# Nanobody variants against a bacterial DUF1048 domain-containing protein

Target sequence: MGTEPGEQKNRYLRYLEVVTGSFEEKRRYRQCKERIERLPHDYRTAVEALQRYMQHFGPDQSESLVTMLEDLTDLFEQSTADGIPLREVVGEDPVEFAETFLRNYPGGSWIRRERDRLTKAIDRVTGGMQ

Starting nanobody, numbered sequentially along the chain: QVQLQESGGGLVQPGGSLRLSCAASGFISSSYVDSWVRQAPGEGREWVSDIRVGDGSTFYADSVKGRFTIARDNVKNTLYLLMDSLKSDDTAVYYCARTFWNGKRGVRYFIHWGQGTQVTVSS

Predicted structure:
């Protein structure tokens, strides 16, 4: 049950699964990396930080993770093409942005699932008392 | 930076009408789809309506079709939801949201949310 070494190791292994997954998943992941490297410096830095955050807290399955990373890259490429300043895309709270973006991928966040399990367990034994 | 601020909520009797406003700040892009989403007490979020910023196309959930109208004033950068024939089950917190339309995949993503405005329909 621990979120310490076991959960972090599993997240690292899932990241490695994306990198070592099917030929198609590896190709898509590498293409995202190349697209990110072509962004203006500040956008590239932001996307790389968001990607790192989302790889730890995002979808468990490699296909879903690759799709999410492609979608993030699409968003920032379009934002650059539209001339939208980086702060306007991300807002004042990058963690809030990342969490909002992650909510577009239901069932993928392990920490959200653990939060739900905790809430449901307490509600079950208290009957949802007010 | 992007800020979404709803207003216009309140208490209204069944059959009544209400107009919600969402003041936006920041840049406007034709890739954005502005949305109203509501959340009733104890329920999940329910999509209500979209308007595409680029061409003004509107879309509605079946539960509100014919009763609600979404509109956008591009000069004032303000989103509206005109609600007519309100029912008790329209009671909810109404949020405006900014979404990004991904044309390559044909999907949209919620990017920013407002803080919400309460609408209560009760006799």

All structures and binding outcomes here are computed predictions, with no affinity measurements behind them.

Variant 1. The starting nanobody, our first working design, takes S to T at position 31 and N to F at position 102. S31 in CDR1 grazes target Q78 and D82, and N102 in CDR3 hydrogen-bonds to target D74. Computed binding goes down sharply, and no reliable complex is modelled. Replacing a hydrogen-bond donor with a bulky ring beside an acid is a plausible cause, though the two changes are not separated.

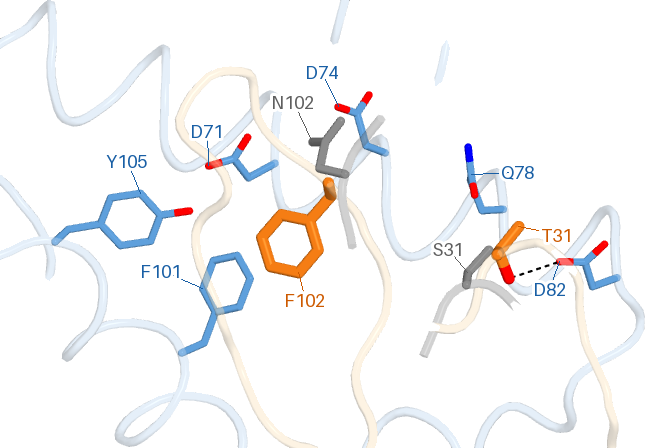
Binder N to F at position 102 and S to T at position 31, with old side chains gray, new ones orange and target residues, including D74, Q78 and D82, blue. Dashes in these pictures mark polar contacts in a single prediction; the text goes by what most predictions agree on, which may be fewer bonds.

Variant 2. The change is Y to D at position 32, a CDR1 ring that rests on target I84. The predicted effect is strongly negative, and the binder's placement becomes uncertain. A short, charged side chain probably suits this hydrophobic spot poorly.

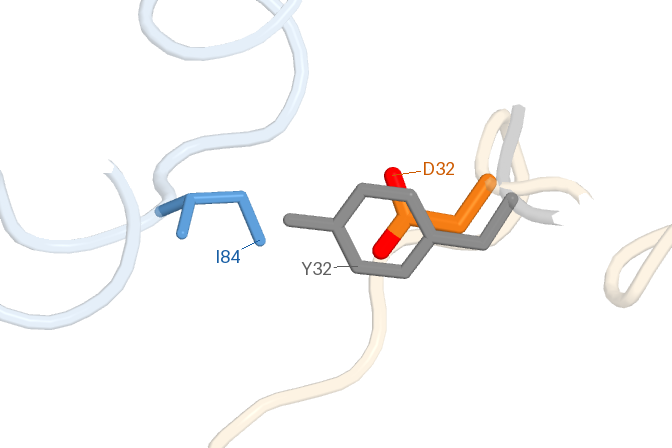
Binder Y to D at position 32, beside target I84.

Variant 3. S to N at position 31 comes with R to S at position 105. Binder S31 lightly touches target Q78 and D82, while R105 in CDR3 forms a salt bridge with target D71. The pair is predicted to be very damaging and yields no dependable pose. Losing a positive charge beside an acidic helix may contribute, as may the larger residue at 31.

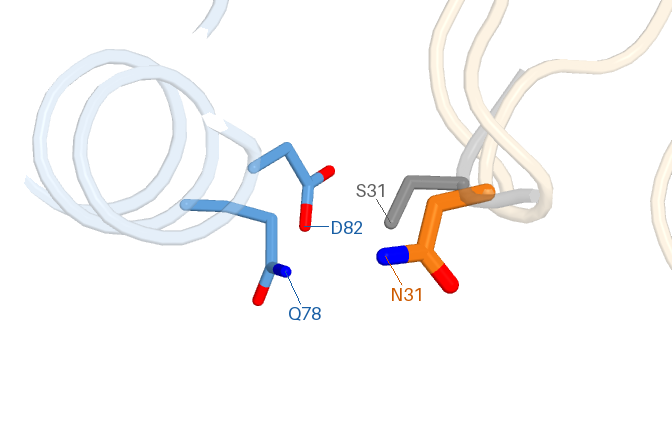
Binder S to N at position 31, near target Q78 and D82.

Variant 4. CDR3 takes F to I at position 100 and K to R at position 104. F100 lies against target L75 and Q78, and K104 pairs with target D74 while sitting near the target's positively charged R35. The modelled interface improves, and both changes enter the working design. I100 keeps the old contacts and adds target I84 and V89, while R104 pairs with D74 without the close approach to R35. Binder S31 gains a hydrogen bond to Q78, although R105 and Y109 lose their polar bonds to target D71. Wider hydrophobic contact or less repulsion could explain the gain.

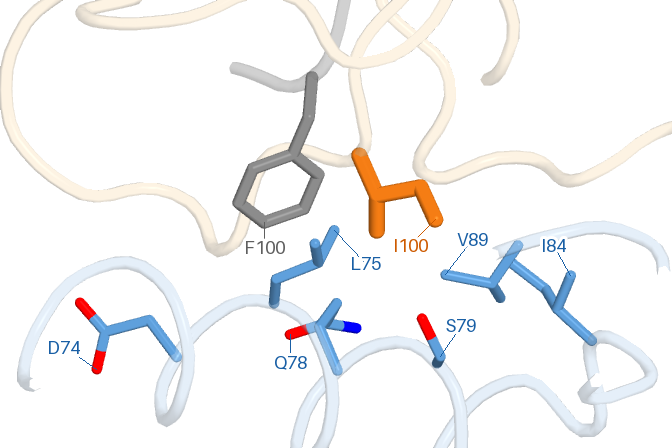
Binder F to I at position 100, with target L75, Q78, I84 and V89.

Variant 5. R to K at position 104 reverses one of those changes, replacing the arginine paired with target D74. Computed binding holds about level, and R104 stays. The lysine makes no lasting contact, which suggests that arginine is not the main source of the preceding gain.

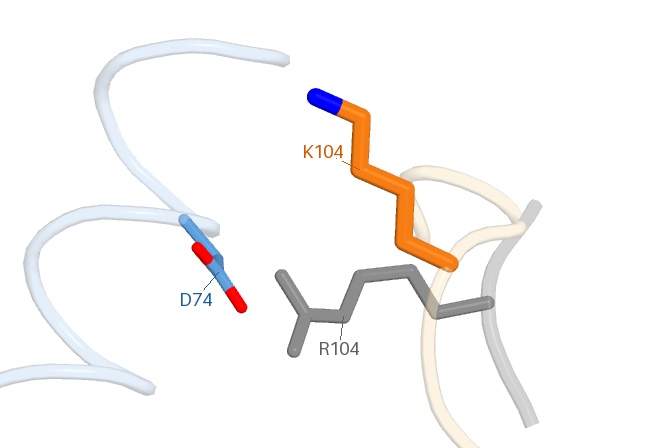
Binder R to K at position 104, beside target D74.

Variant 6. G to M at position 26 accompanies Y to I at position 109. G26 in CDR1 brushes target E88, and Y109 in CDR3 contacts target D71, L75, F101 and N104. The predicted effect is positive, so both are carried forward. I109 retains all those partners but L75, and binder N102 gains a hydrogen bond to D71. M26 has no stable partner, so the smaller residue at 109 may be letting CDR3 settle, but neither change is tested alone.

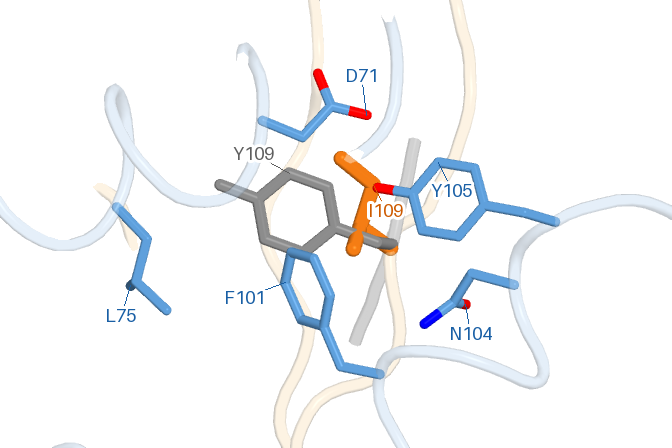
Binder Y to I at position 109, with target D71, L75, F101 and N104.

Variant 7. The changes are S to T at position 30 and R to Y at position 105. S30 in CDR1 skims target Q78 and D82, while R105 touches target T67 and again pairs with D71. The modelled interface deteriorates severely, leaving no trustworthy pose. Loss of the salt bridge is a likely factor, though T30 may share the blame.

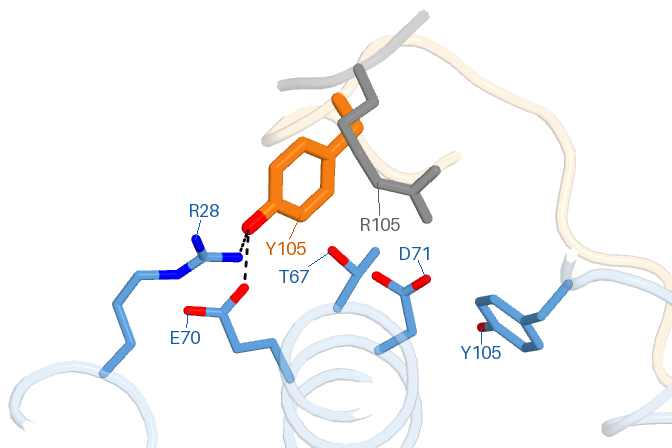
Binder R to Y at position 105, near target T67, E70 and D71.

Variant 8. I to Q at position 109 replaces a side chain seated against target D71, F101 and N104. Computed binding drops steeply, and the binder cannot be placed reliably. Since tyrosine and isoleucine both fit here, the patch around F101 probably needs more nonpolar surface than glutamine offers.

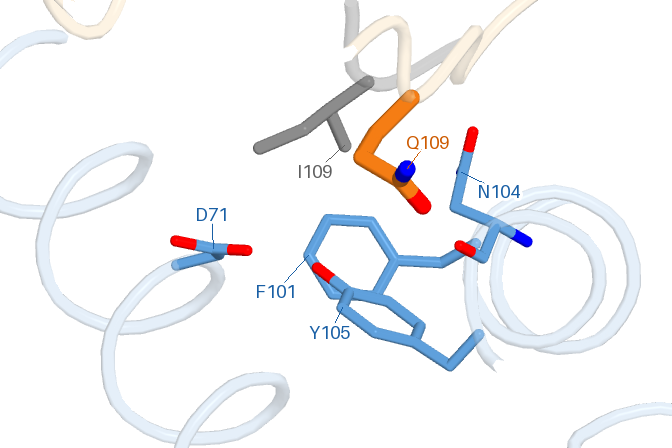
Binder I to Q at position 109, with target D71, F101 and N104.

Variant 9. Y to D at position 32 is tried on the current working design, where the ring only grazes target L75, S79, I84 and V89. It is predicted to be highly damaging. D32 finds no steady partner, and binder I111 loses contact with target F97. Putting a charge in this largely hydrophobic patch appears costly even when the ring it replaces fits loosely.

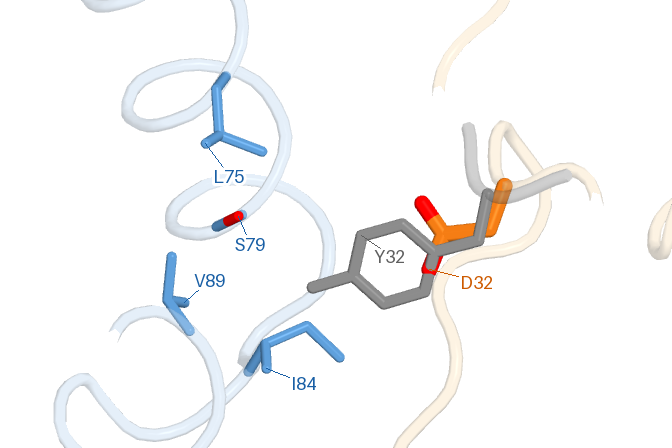
Binder Y to D at position 32, with target L75, S79, I84 and V89.

Variant 10. I to F at position 100 restores the starting residue, replacing an isoleucine that now rests only on target L75. Computed binding goes up greatly, and F100 joins the working design. The ring covers target D74, L75 and Q78, while binder Y32 gains a hydrogen bond to target S79 and binder N102 one to D74. The larger side chain seems to seat both loops better. Set against variant 4, this suggests that the preference at 100 depends on other residues, perhaps I109.

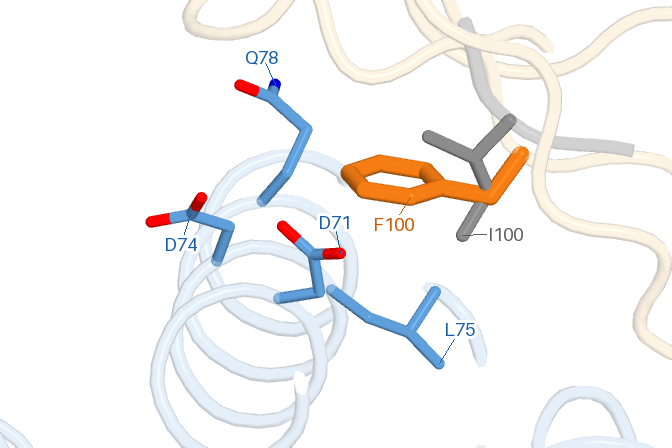
Binder I to F at position 100, with target D74, L75 and Q78.

Variant 11. R to Y at position 104 replaces an arginine that now forms salt bridges with target E70, D71 and D74. The change is predicted to be tolerated, but is not kept. Y104 lies against D74, so packing may compensate, or the salt bridges may be worth little overall.

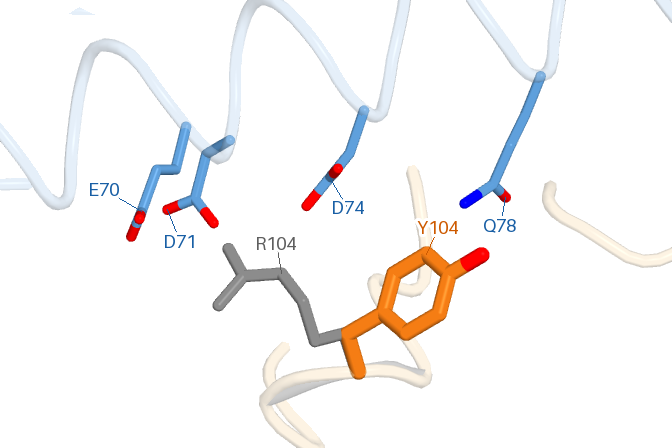
Binder R to Y at position 104, near target E70, D71 and D74.

Variant 12. Y to F at position 32 removes the hydroxyl that bonds to target S79 from a ring resting on target L75 and I84. The predicted effect is neutral, and Y32 stays. F32 keeps both hydrophobic contacts, implying that the ring matters more than the hydrogen bond.

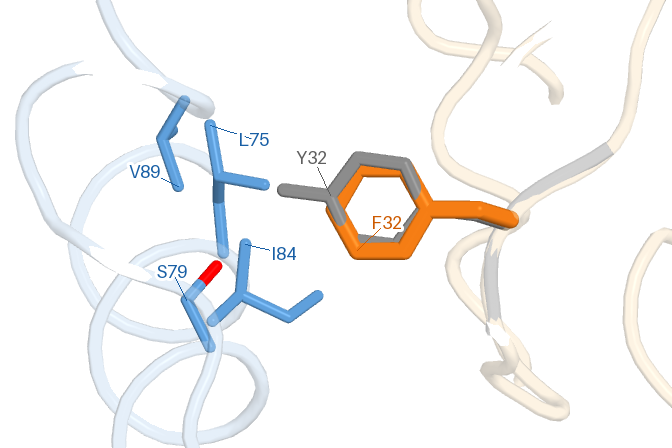
Binder Y to F at position 32, with target L75, S79 and I84.

Variant 13. I to T at position 28 is paired with V to L at position 53. I28 in CDR1 scarcely reaches target D82, and V53 in CDR2 has no consistent target contact. Computed binding is essentially unchanged, and neither is retained. Neither new residue engages the target, which probably explains the result.

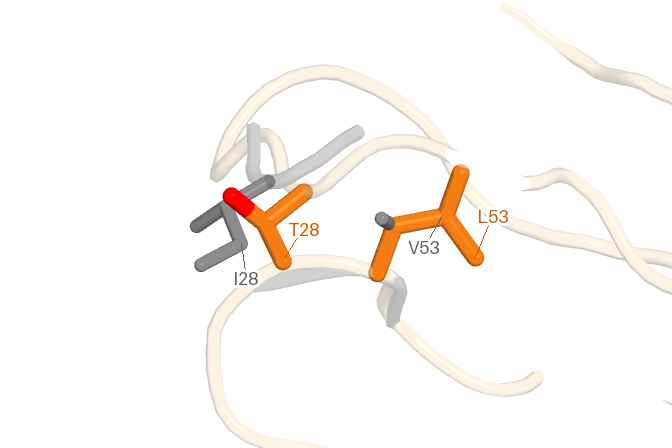
Binder I to T at position 28 and V to L at position 53, with no target residue close enough to draw.

Variant 14. CDR3 takes N to L at position 102 and R to P at position 104. N102 hydrogen-bonds to target D71 and D74, and R104 pairs with those acids and E70. The modelled interface deteriorates markedly. L102 touches D74 without bonding, and P104 has no lasting contact. Because position 104 accepts tyrosine, the lost hydrogen bonds are a likelier cause than the lost charge, though proline could also distort the loop.

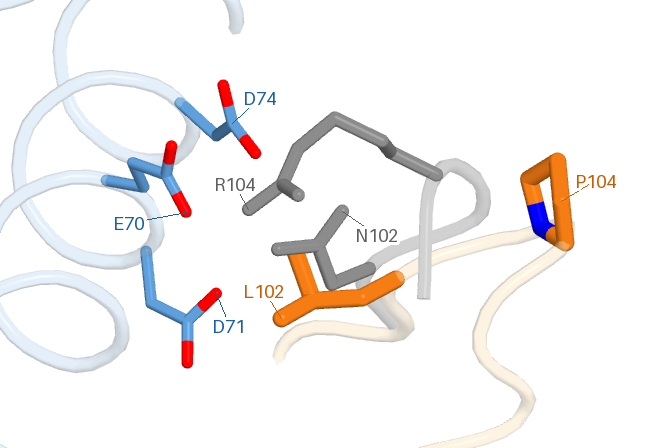
Binder N to L at position 102 and R to P at position 104, near target E70, D71 and D74.

Variant 15. F to Y at position 27 comes with R to K at position 104. F27 in CDR1 leans on target I84, and R104 bridges target E70, D71 and D74. The pair is predicted to be tolerated, and the working design stands. Y27 shifts to target P85 and E88, while K104 keeps only the D74 bridge and approaches target R35. Both sites seem to have room for conservative swaps.

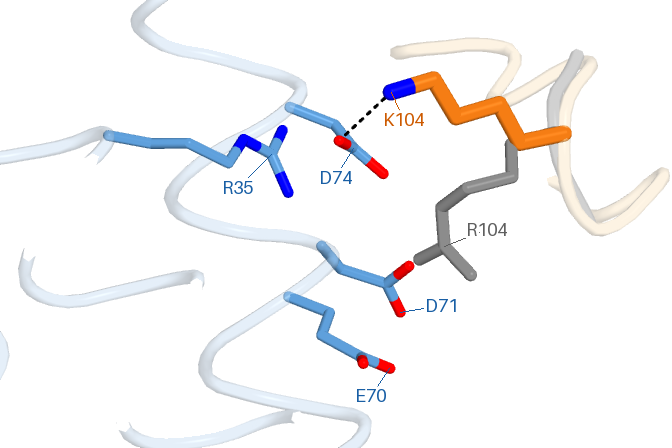
Binder R to K at position 104, with target R35, E70, D71 and D74.

Variant 16. F to I at position 110 alters a CDR3 residue whose backbone hydrogen-bonds to target N104. Computed binding hardly moves, so F110 remains. I110 makes the same bond, which presumably depends little on the side chain.

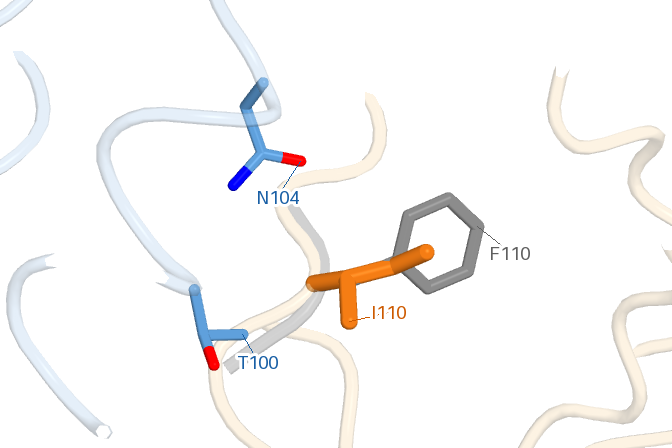
Binder F to I at position 110, near target T100 and N104.

Variant 17. The change is S to P at position 30, where serine makes only glancing contact with target D82. The modelled interface is about as good as before, and the proline is not adopted. Binder P30 and S29 both press against D82, apparently for little net benefit.

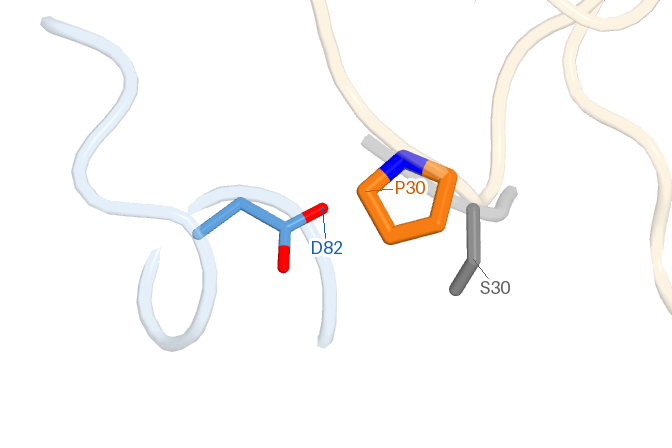
Binder S to P at position 30, beside target D82.

Variant 18. R to Y at position 105 is now made alone, replacing an arginine that lies along target T67 and forms a salt bridge with D71. The predicted effect is negative, and R105 stays. The tyrosine keeps T67 and hydrogen-bonds to target R28 and E70, but the bridges to D71 from binder positions 104 and 105 are both gone. The new bonds seem not to repay that loss.

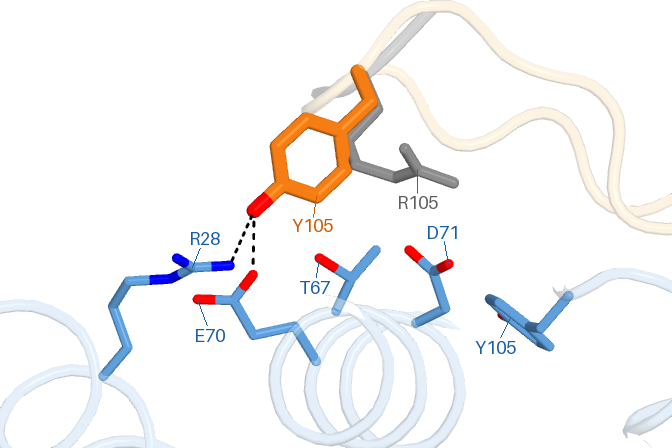
Binder R to Y at position 105, with target R28, T67, E70 and D71.

The best design overall is variant 10, which has a confidently modelled interface and is predicted to bind far better than the start. It carries G to M at position 26, K to R at position 104 and Y to I at position 109.

Final sequence: QVQLQESGGGLVQPGGSLRLSCAASMFISSSYVDSWVRQAPGEGREWVSDIRVGDGSTFYADSVKGRFTIARDNVKNTLYLLMDSLKSDDTAVYYCARTFWNGRRGVRIFIHWGQGTQVTVSS

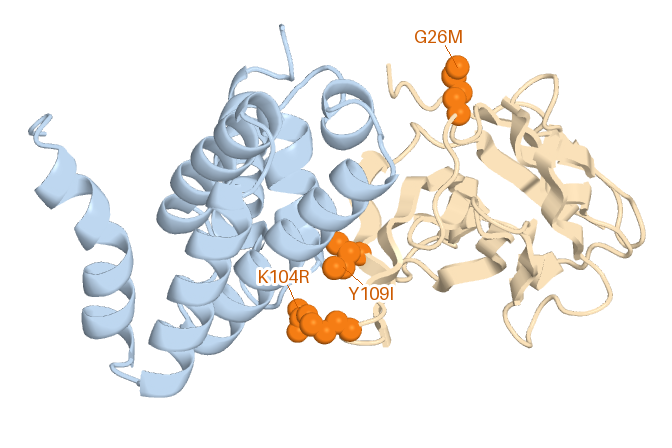
The final complex, with the target pale blue, the binder pale orange and side chains that differ from the start as orange spheres.

The predictions favor a binder that combines hydrophobic packing with polar contacts to the target's acidic helix. On the binder, that means F100 against target L75 and Q78, at least in the final setting, an aromatic residue at 32 over target L75 and I84, and a nonpolar residue such as isoleucine at 109 beside target F101. Arginine is favored at 105 for target D71, and probably a hydrogen-bond donor at 102 for D71 and D74. Binder position 104 accepts R, K or Y, and positions 27, 28, 30, 53 and 110 each tolerate a substitution. The predictions argue against aspartate at 32, glutamine at 109, removing the positive charge at 105, and combining leucine at 102 with proline at 104.